The target is a MerR family transcriptional regulator from Cytophagia, or possibly one domain of it. Its binding site is largely helical and mixes charged side chains with aromatic and aliphatic ones. The binder is an antibody Fv, and every structure and binding effect described here is computed, not measured.

Target sequence: MKDDSHKLYYNINEAAARYGFDASKLRYWESVFPMLKPEKRGGDRIYTLADLEILDEIVYLVEHKKHKLSAARQIMESDRSQRSKIKRAIQQLEVVKRYLQDVKELLK

Starting heavy and light chains: VH: EVQLQQSGPELVKPGASVKISCKASGYTFTESDMNWVKQSPEKSLEWIGEMDPKDGETTYNQNFKAKATLTVDQSSSTAYMQLKSLTSEDSAVYYCAREPNRFGGKYKFAMDVWGTGTTVTVSS VL: DIQMTQSPASLSASVGATVTITCRTSENVGRFLAWYQQRQGKSPQLLVYATSNLADGVPSRFSGSGSGTQYSLKINSLQSEDVARYYCQHSFRGPLTFGGGTQLEIK

Here is the predicted structure of the unmutated complex.
């Protein structure tokens, strides 16, 4: 009852039920959305929390924003590329910050 | 700072039209969708519609499709809502509200910044 | 349309109390649930997005939870500044809809 917060893995039926979908819709979306790649084990799909985050984003674009699947795919691909670039830039800035902090200590 | 500044209060007669403005500042106007929300005197909230300012694509609540028209002027970073054929039931406070349209930022799936509100009073 | 039933409609509690506002949805809205705070005479402000994520600047005494058709906003250690009207809202499908609101007062 209480602790879905501890659940790390969802089968395809559990993932689909999250949105009131059939599992067949999610299987089709796996073929349309390259970033939606749940692991397969013995014919069963296993959705991680990261896979569910991707599903949430796709559902939002398709169900709420009413994008066609091809447009939603392009948005997802562009958005994820931009996020990767931003994360790399932040990591570089953190390296620079560390250097400046080290220089500041040397001047004491 | 992100701000949505709305036009001032309107006192109008039944049957008239009004056009409310919502001027955005502090962010790139085309990187978020703009929503409009009605708050009745009884404090209930109703979603009117949303617009992508990049191309003007609009989605309306069917209850407002005959009442409201959403437009945008990208060059001034201003969204507009026109309400027509006003009746006393249209007397309300109207808000614009920004909704991020990318997932790399914060506050996904929500209206993260609301406008200052515009009171419309339809006198009989 | 997805109906949002918010309860209670009004709530009075002492400073320091823990209060819970509930939002029941007519269909599963997943994580597409937000909470807003509106103080008297002001615009609404985002408190919680994606069911459980606090907006920046929101005190940690606020928390959101829920799934499926049942969602909650919890305020621990109630403060006098928390006097406001609170709304839930879904962004899943069809027209976005709001709960009827909960007016919170201090005893």
């Amino acid at each position: 009852m209480k602790d879905d917060s501890h659940k790390l893995y969802y089968n395809i039926n559990e993932a689909a039920a999250r949105y009131g979908f059939d599992a067949s819709k999610l299987r089709y979306w796996e073929s349309v959305f390259p970033m939606l790649k749940p692991e397969k084990r013995g014919g069963d799909r296993i959705y991680t929390l990261a896979d569910l985050e991707i599903l949430d984003e796709i559902v939002y674009l398709v169900e709420h924003k009413k994008h066609k699947l091809s447009a939603a795919r392009q948005i997802m691909e562009s958005d994820r590329s931009q996020r990767s670039k931003i994360k790399r830039a932040i990591q570089q800035l953190e390296v620079v910050k560390r250097y400046l902090q080290d220089v500041k200590e040397l001047l004491k | 700072e992100v701000q949505l500044q709305q036009s001032g209060p309107e006192l109008v007669k039944p049957g008239a039209s009004v056009k409310i403005s919502c001027k955005a500042s502090g962010y790139t106007f085309t990187e978020s969708d703009m929503n409009w929300v009605k708050q009745s005197p009884e404090k209930s909230l109703e979603w009117i519609g949303e617009m992508d300012p990049k191309d003007g694509e609009t989605t309306y609540n069917q209850n407002f499709k005959a009442k409201a028209t959403l437009t945008v002027d990208q060059s001034s970073s201003t969204a507009y809502m026109q309400l027509k054929s006003l009746t006393s039931e249209d007397s309300a406070v109207y808000y614009c509200a920004r909704e991020p349209n990318r997932f790399g930022g914060k506050y996904k799936f929500a209206m993260d910044v609301w406008g200052t509100g515009t009171t419309v009073t339809v006198s009989s | 349309d997805i109906q949002m039933t918010q309860s209670p409609a009004s709530l009075s509690a002492s400073v320091g109390a823990t209060v819970t506002i509930t939002c029941r949805t007519s269909e599963n809205v997943g994580r597409f649930l937000a909470w807003y705070q509106q103080r008297q005479g002001k615009s609404p402000q985002l408190l919680v997005y994606a069911t459980s994520n606090l907006a920046d600047g929101v005190p940690s005494r606020f928390s959101g939870s829920g799934s499926g058709t049942q969602y909650s906003l919890k305020i621990n250690s109630l403060q006098s500044e928390d006097v406001a009207r609170y709304y839930c809202q879904h962004s899943f499908r069809g027209p976005l809809t709001f709960g009827g609101g909960t007016q919170l007062e201090i005893k």

Numbering runs sequentially along each chain. Binder residues are marked heavy or light, and unmarked residues belong to the target. Each variant is built on and compared with the parent, the best design so far.

Heavy E50H replaces a CDR-H2 glutamate that forms a salt bridge with Lys65. Once it is introduced, the predicted interaction weakens. The histidine lies against His64 and Lys65, and heavy Phe103 slips off Met76. Removing negative charge near the lysine is a likely cost.

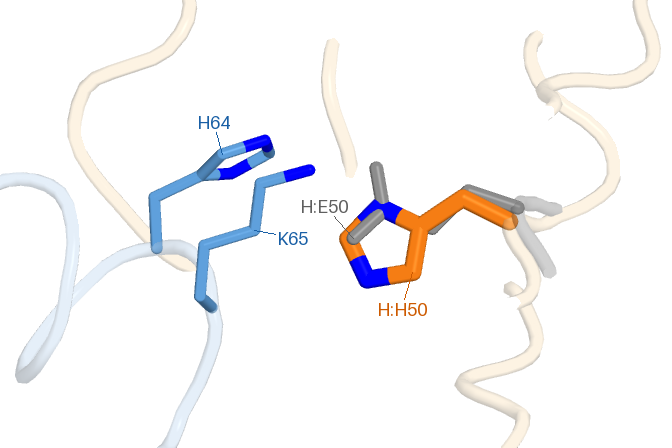
Heavy E50H beside His64 and Lys65, with the old side chain gray, the new one orange and target residues blue. These views use one predicted model apiece and draw its polar contacts as dashes; the discussion ignores those that don't recur across predictions.

Light R31E reverses the charge of a CDR-L1 arginine that pairs with Glu53 and Asp56 but rests against the like-charged Arg18. This variant is predicted to bind far more loosely than the parent. No reliable pose emerges, so repulsion from the two acids is only a plausible explanation.

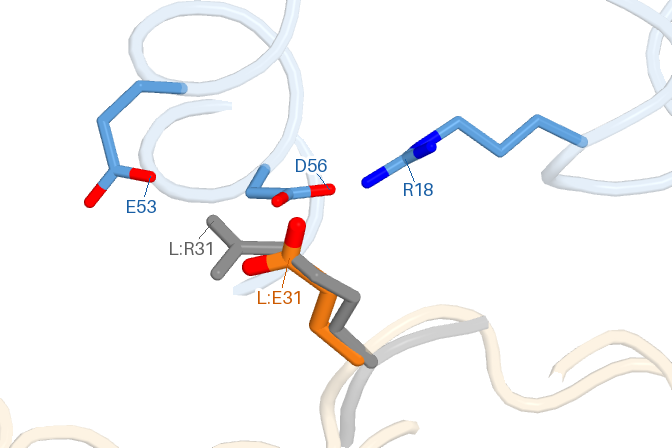
Light R31E laid onto the parent's pose, with Arg18, Glu53 and Asp56.

Light R31I puts a branched hydrocarbon in place of the same arginine. On this prediction, it would make binding stronger, and the variant becomes the parent. The isoleucine sits against Asp56, and heavy Arg102 gains a hydrogen bond to Gln82. Relief from repulsion by Arg18 may outweigh the lost salt bridges.

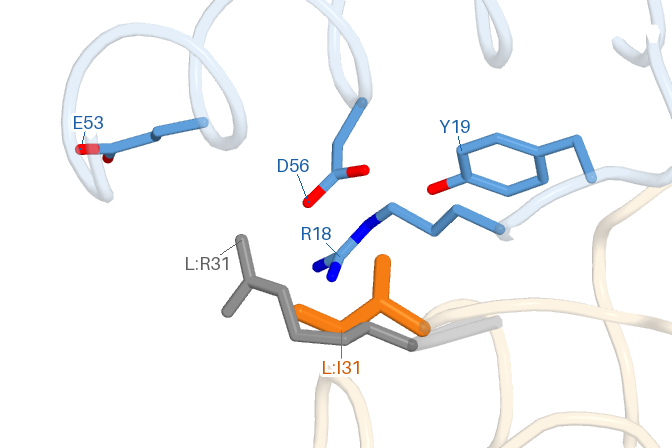
Light R31I with Arg18, Tyr19, Glu53 and Asp56.

Heavy F103H alters a CDR-H3 ring that nestles among Glu57, Tyr60, Leu61, Met76 and Asp79, its backbone hydrogen-bonded to Asp79. With histidine in place, the modelled interaction weakens. The new ring only grazes Asp79, and heavy Lys108 loses its bridge to Glu53. Histidine is probably too polar for this partly hydrophobic patch.

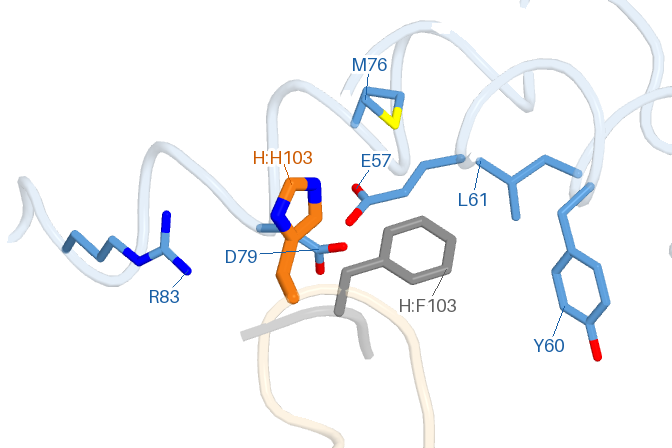
Heavy F103H with Glu57, Tyr60, Leu61, Met76 and Asp79.

Light F32Y adds a hydroxyl to a CDR-L1 ring that contacts Tyr19, Asp56, Val59 and Tyr60. The resulting binder is predicted to be about as tight as the parent, which is retained. Tyrosine preserves the packing and bonds to the Asp56 backbone, but heavy Glu99 loses its hydrogen bond to His64, perhaps cancelling the gain.

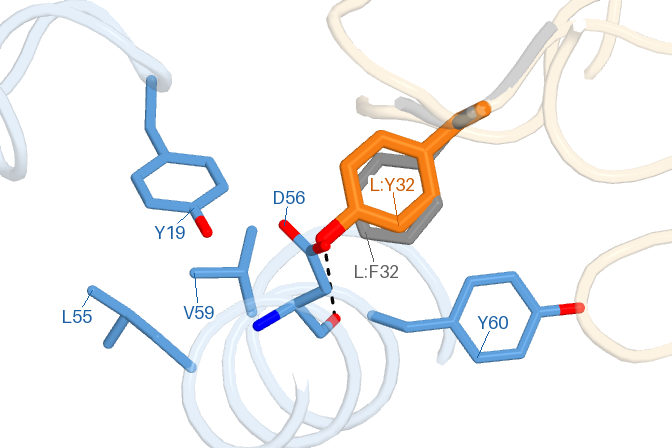
Light F32Y with Tyr19, Asp56, Val59 and Tyr60.

Heavy F103R offers a positive charge where the ring meets Glu57, Asp79 and the hydrophobic residues nearby. The prediction is that it would make binding weaker. The arginine merely brushes Asp79 and Arg83, again suggesting that this patch prefers a nonpolar side chain.

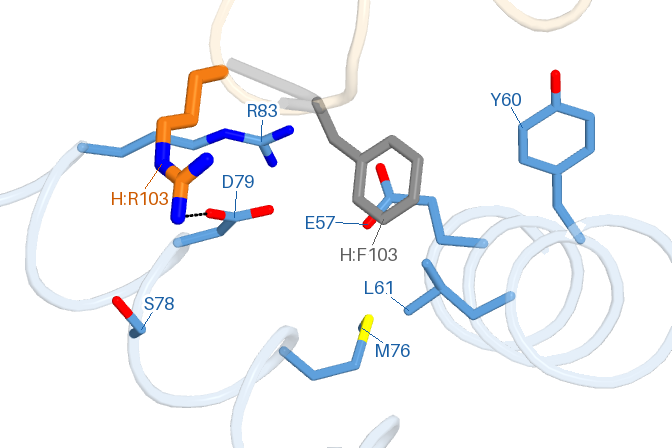
Heavy F103R with Glu57, Tyr60, Leu61, Asp79 and Arg83.

Heavy D33Q neutralises a CDR-H1 aspartate that forms a salt bridge with Lys65. Once it is made, the computed interaction weakens sharply. Glutamine still hydrogen-bonds to the lysine, while heavy Glu99 lets go of His64. A neutral hydrogen bond appears to be a poor substitute for this ion pair.

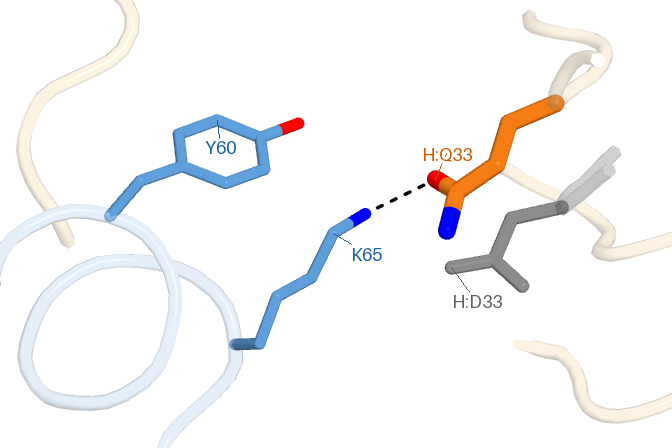
Heavy D33Q with Tyr60 and Lys65.

Light V29I and light S91T each add a methyl group, the first where valine grazes Tyr19 in CDR-L1, the second where serine skims Tyr60 and His64 in CDR-L3. The pair gives a tighter predicted binder, and both mutations are carried forward. Light Ile29 remains peripheral, but light Thr91 makes a backbone hydrogen bond to His64, which heavy Glu50 now also engages. A better hold on His64 may explain the gain, though neither mutation can be credited alone.

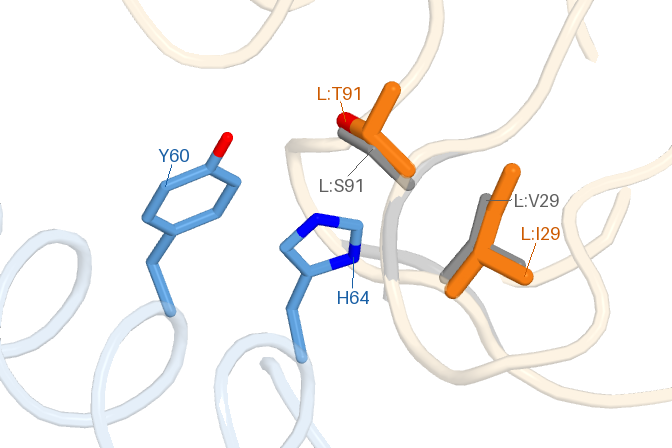
Light S91T and light V29I, with Tyr60 and His64.

Heavy F109Y changes a CDR-H3 ring lying on Asp56, Glu57 and Tyr60, while light F92V removes a CDR-L3 ring lying on Tyr19, Val59 and Glu63. Together, on this prediction, they would make binding far weaker. The tyrosine keeps only Tyr60, the valine keeps only its backbone bond to His64, and heavy Phe103 loses much of its packing. Reduced aromatic coverage is the likely cause, with each mutation's share unknown.

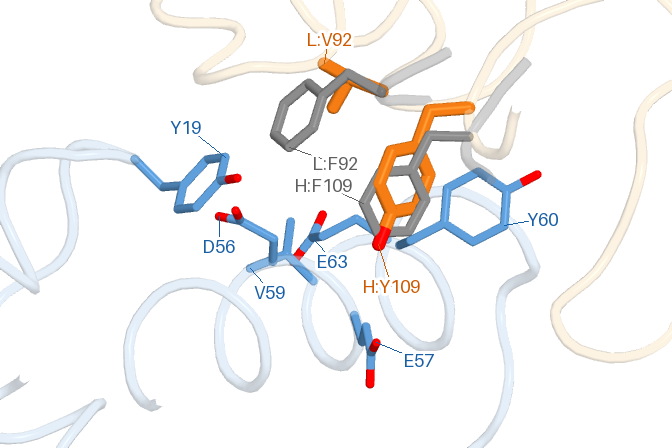
Light F92V and heavy F109Y with Tyr19, Asp56, Glu57, Val59, Tyr60 and Glu63.

Heavy K108T removes a CDR-H3 lysine bridging Glu53 and Glu57, and light T91S restores serine where the backbone bonds to His64. With both introduced, the predicted interaction weakens greatly. The serine keeps that bond, but the threonine finds no stable partner, heavy Glu50 releases His64, and heavy Tyr107 takes over from heavy Phe103 at Glu57 and Tyr60. The lost salt bridges probably matter, although they are not tested separately.

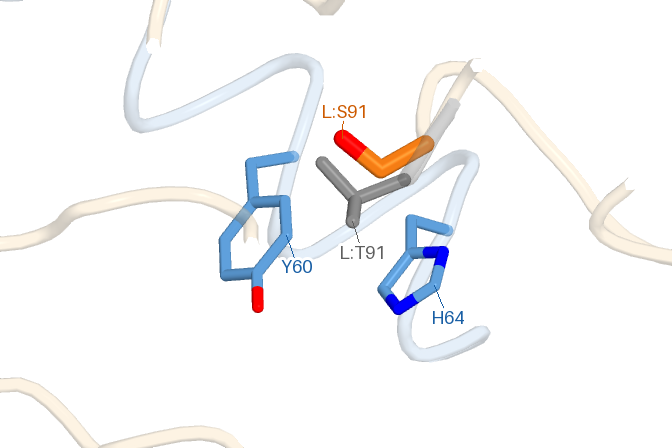
Light T91S with Tyr60 and His64.

Heavy E99R reverses the charge of a CDR-H3 glutamate that hydrogen-bonds to Tyr60 and His64 and pairs with Lys65. This variant is a far looser binder than the parent in the model. The arginine engages His64, but the pose shifts and heavy Phe103 leaves Glu57 and Tyr60. A long cation so near Lys65 may force the rearrangement.

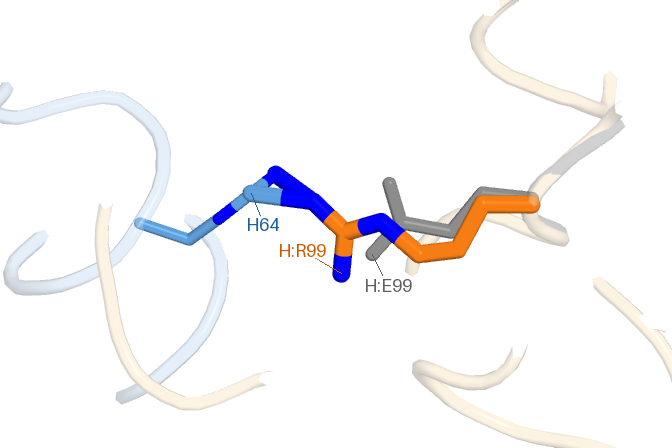
Heavy E99R with His64, the parent laid onto the variant's pose.

Heavy F103R returns, replacing the ring among Tyr60, Leu61 and Met76, now alongside light T91S at the backbone contact with His64. The combination would be expected to make binding far weaker. The serine retains its bond, and the arginine pairs with Glu57 but approaches Arg80 and Arg83. Lost packing and repulsion fit the earlier result for arginine alone, though the serine may contribute.

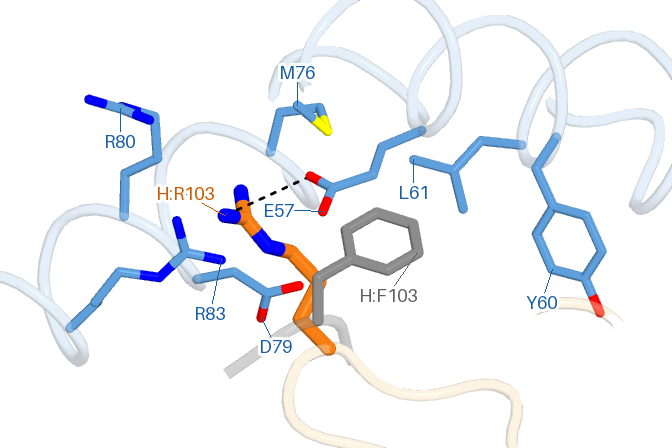
Heavy F103R with Glu57, Tyr60, Leu61, Arg80 and Arg83.

Heavy E50D shortens the glutamate that now reaches both His64 and Lys65. Once it is introduced, the predicted interaction persists essentially unaltered, and the parent stays. The aspartate hardly reaches Lys65, and light Thr91 loses its bond to His64. Set beside the histidine variant, this suggests that nearby negative charge matters more here than a direct salt bridge.

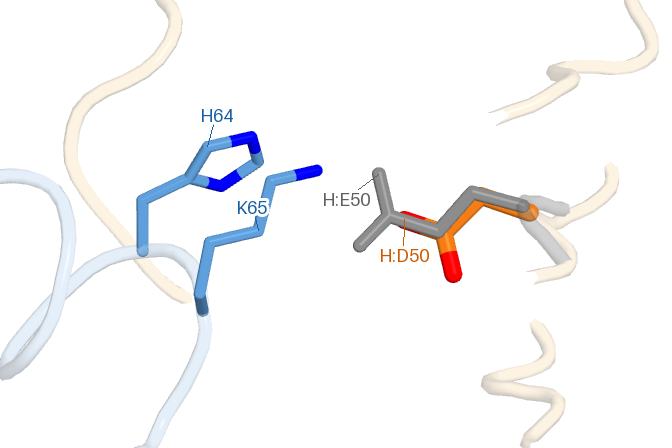
Heavy E50D with His64 and Lys65.

Light L96Y enlarges a CDR-L3 leucine resting against His64. The result is a much looser predicted binder than the parent. Tyrosine touches and hydrogen-bonds to His64, but heavy Glu50 loses that residue and heavy Glu99 loses Tyr60 and Lys65. The larger ring probably crowds its neighbours.

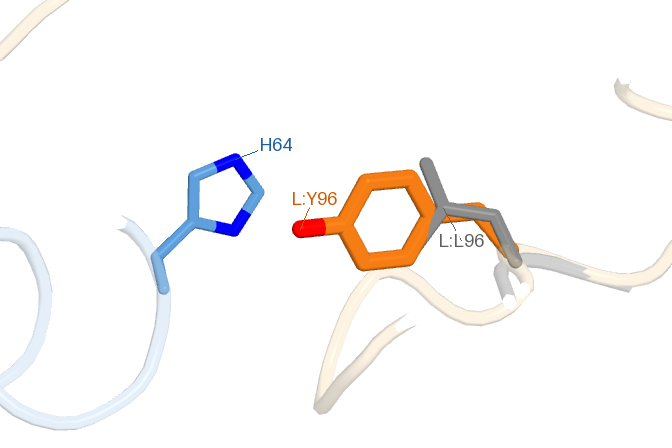
Light L96Y with His64, the parent laid onto the variant's pose.

Heavy E99L puts a nonpolar side chain in place of the glutamate linking Tyr60, His64 and Lys65. On this prediction, it would make binding stronger, and it passes into the parent. Leucine packs against Tyr60, heavy Asp52 replaces heavy Glu50 as a partner for Lys65, and heavy Arg102 pairs with Asp79. Nonpolar contact seems to suit this position, given that other acids can satisfy the lysine.

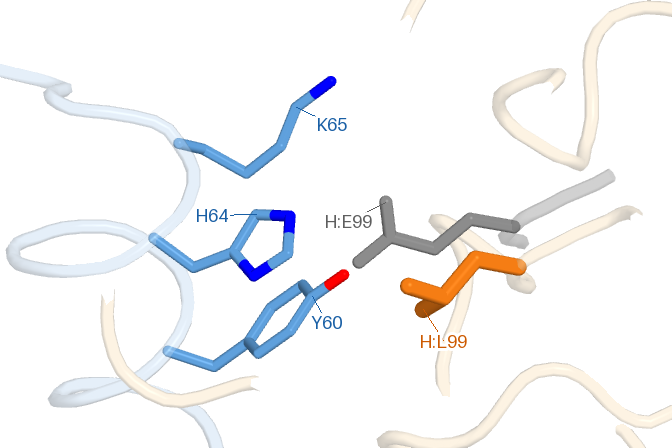
Heavy E99L with Tyr60, His64 and Lys65.

Heavy G104R adds a side chain where a CDR-H3 glycine skims Asp79 and Arg83, and heavy K108E reverses the charge facing Glu53 and Glu57. With the two in place, the computed interaction weakens markedly. The pose shifts, the arginine makes no lasting contact, and the glutamate ends up near Asp56. Repulsion between acids is a likely cause, but losing the flexible glycine could also disturb the loop.

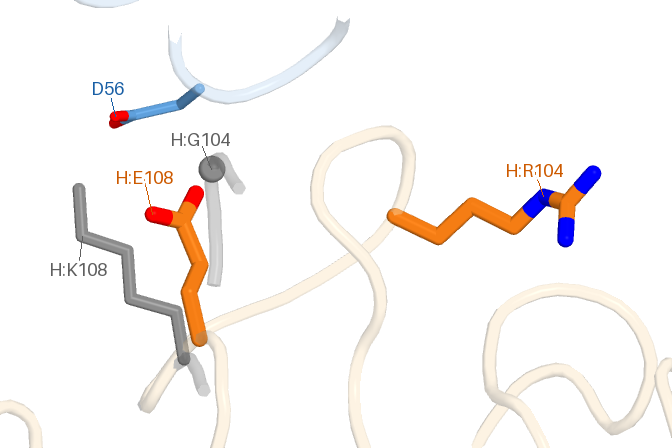
Heavy K108E and heavy G104R with Asp56, the parent laid onto the variant's pose.

Light G30L fills out a CDR-L1 glycine that grazes Arg18 and Tyr19, while light I31L moves the branch of the side chain touching Asp56. The variant is predicted to be a far looser binder than the parent. The leucines meet Tyr19 and Arg18 respectively, but light Phe32 loses Tyr19 and light Asn28 loses its bond to the Arg18 backbone. One or both mutations may unseat the loop.

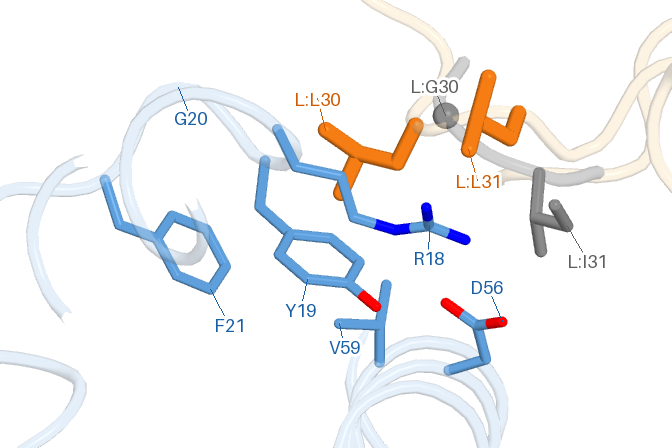
Light G30L and light I31L with Arg18, Tyr19, Gly20 and Asp56.

The best design overall combines heavy E99L with light V29I, R31I and S91T. Its interface is modelled with confidence, and it is predicted to bind far better than the starting antibody.

Final heavy and light chains: VH: EVQLQQSGPELVKPGASVKISCKASGYTFTESDMNWVKQSPEKSLEWIGEMDPKDGETTYNQNFKAKATLTVDQSSSTAYMQLKSLTSEDSAVYYCARLPNRFGGKYKFAMDVWGTGTTVTVSS VL: DIQMTQSPASLSASVGATVTITCRTSENIGIFLAWYQQRQGKSPQLLVYATSNLADGVPSRFSGSGSGTQYSLKINSLQSEDVARYYCQHTFRGPLTFGGGTQLEIK

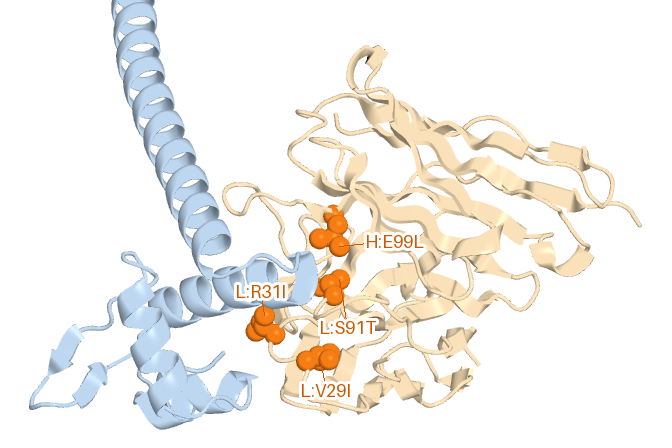
The final complex, target pale blue and binder pale orange, with side chains that differ from the start as orange spheres.

For this target, the predictions favor a nonpolar centre around Tyr60, flanked by matched charges. Heavy 103 does best as phenylalanine over Tyr60, Leu61 and Met76, and heavy 99 as leucine. Light 32 accepts phenylalanine or tyrosine, while the phenylalanines at heavy 109 and light 92, tested only together, appear worth keeping. Lys65 calls for acidic partners, notably aspartate at heavy 33, with support from heavy 52 and either acid at heavy 50. Glu53 and Glu57 appear to want lysine at heavy 108. Isoleucine suits light 31, between Arg18 and Asp56, and His64 is well served by backbone bonds from light 91 and 92 and by leucine at light 96.

The predictions disfavor acids facing Glu53, Asp56 and Glu57, arginine at heavy 99, polar replacements at heavy 103, and extra bulk at light 96. They also suggest caution in replacing the glycines at light 30 and heavy 104, although neither is changed alone.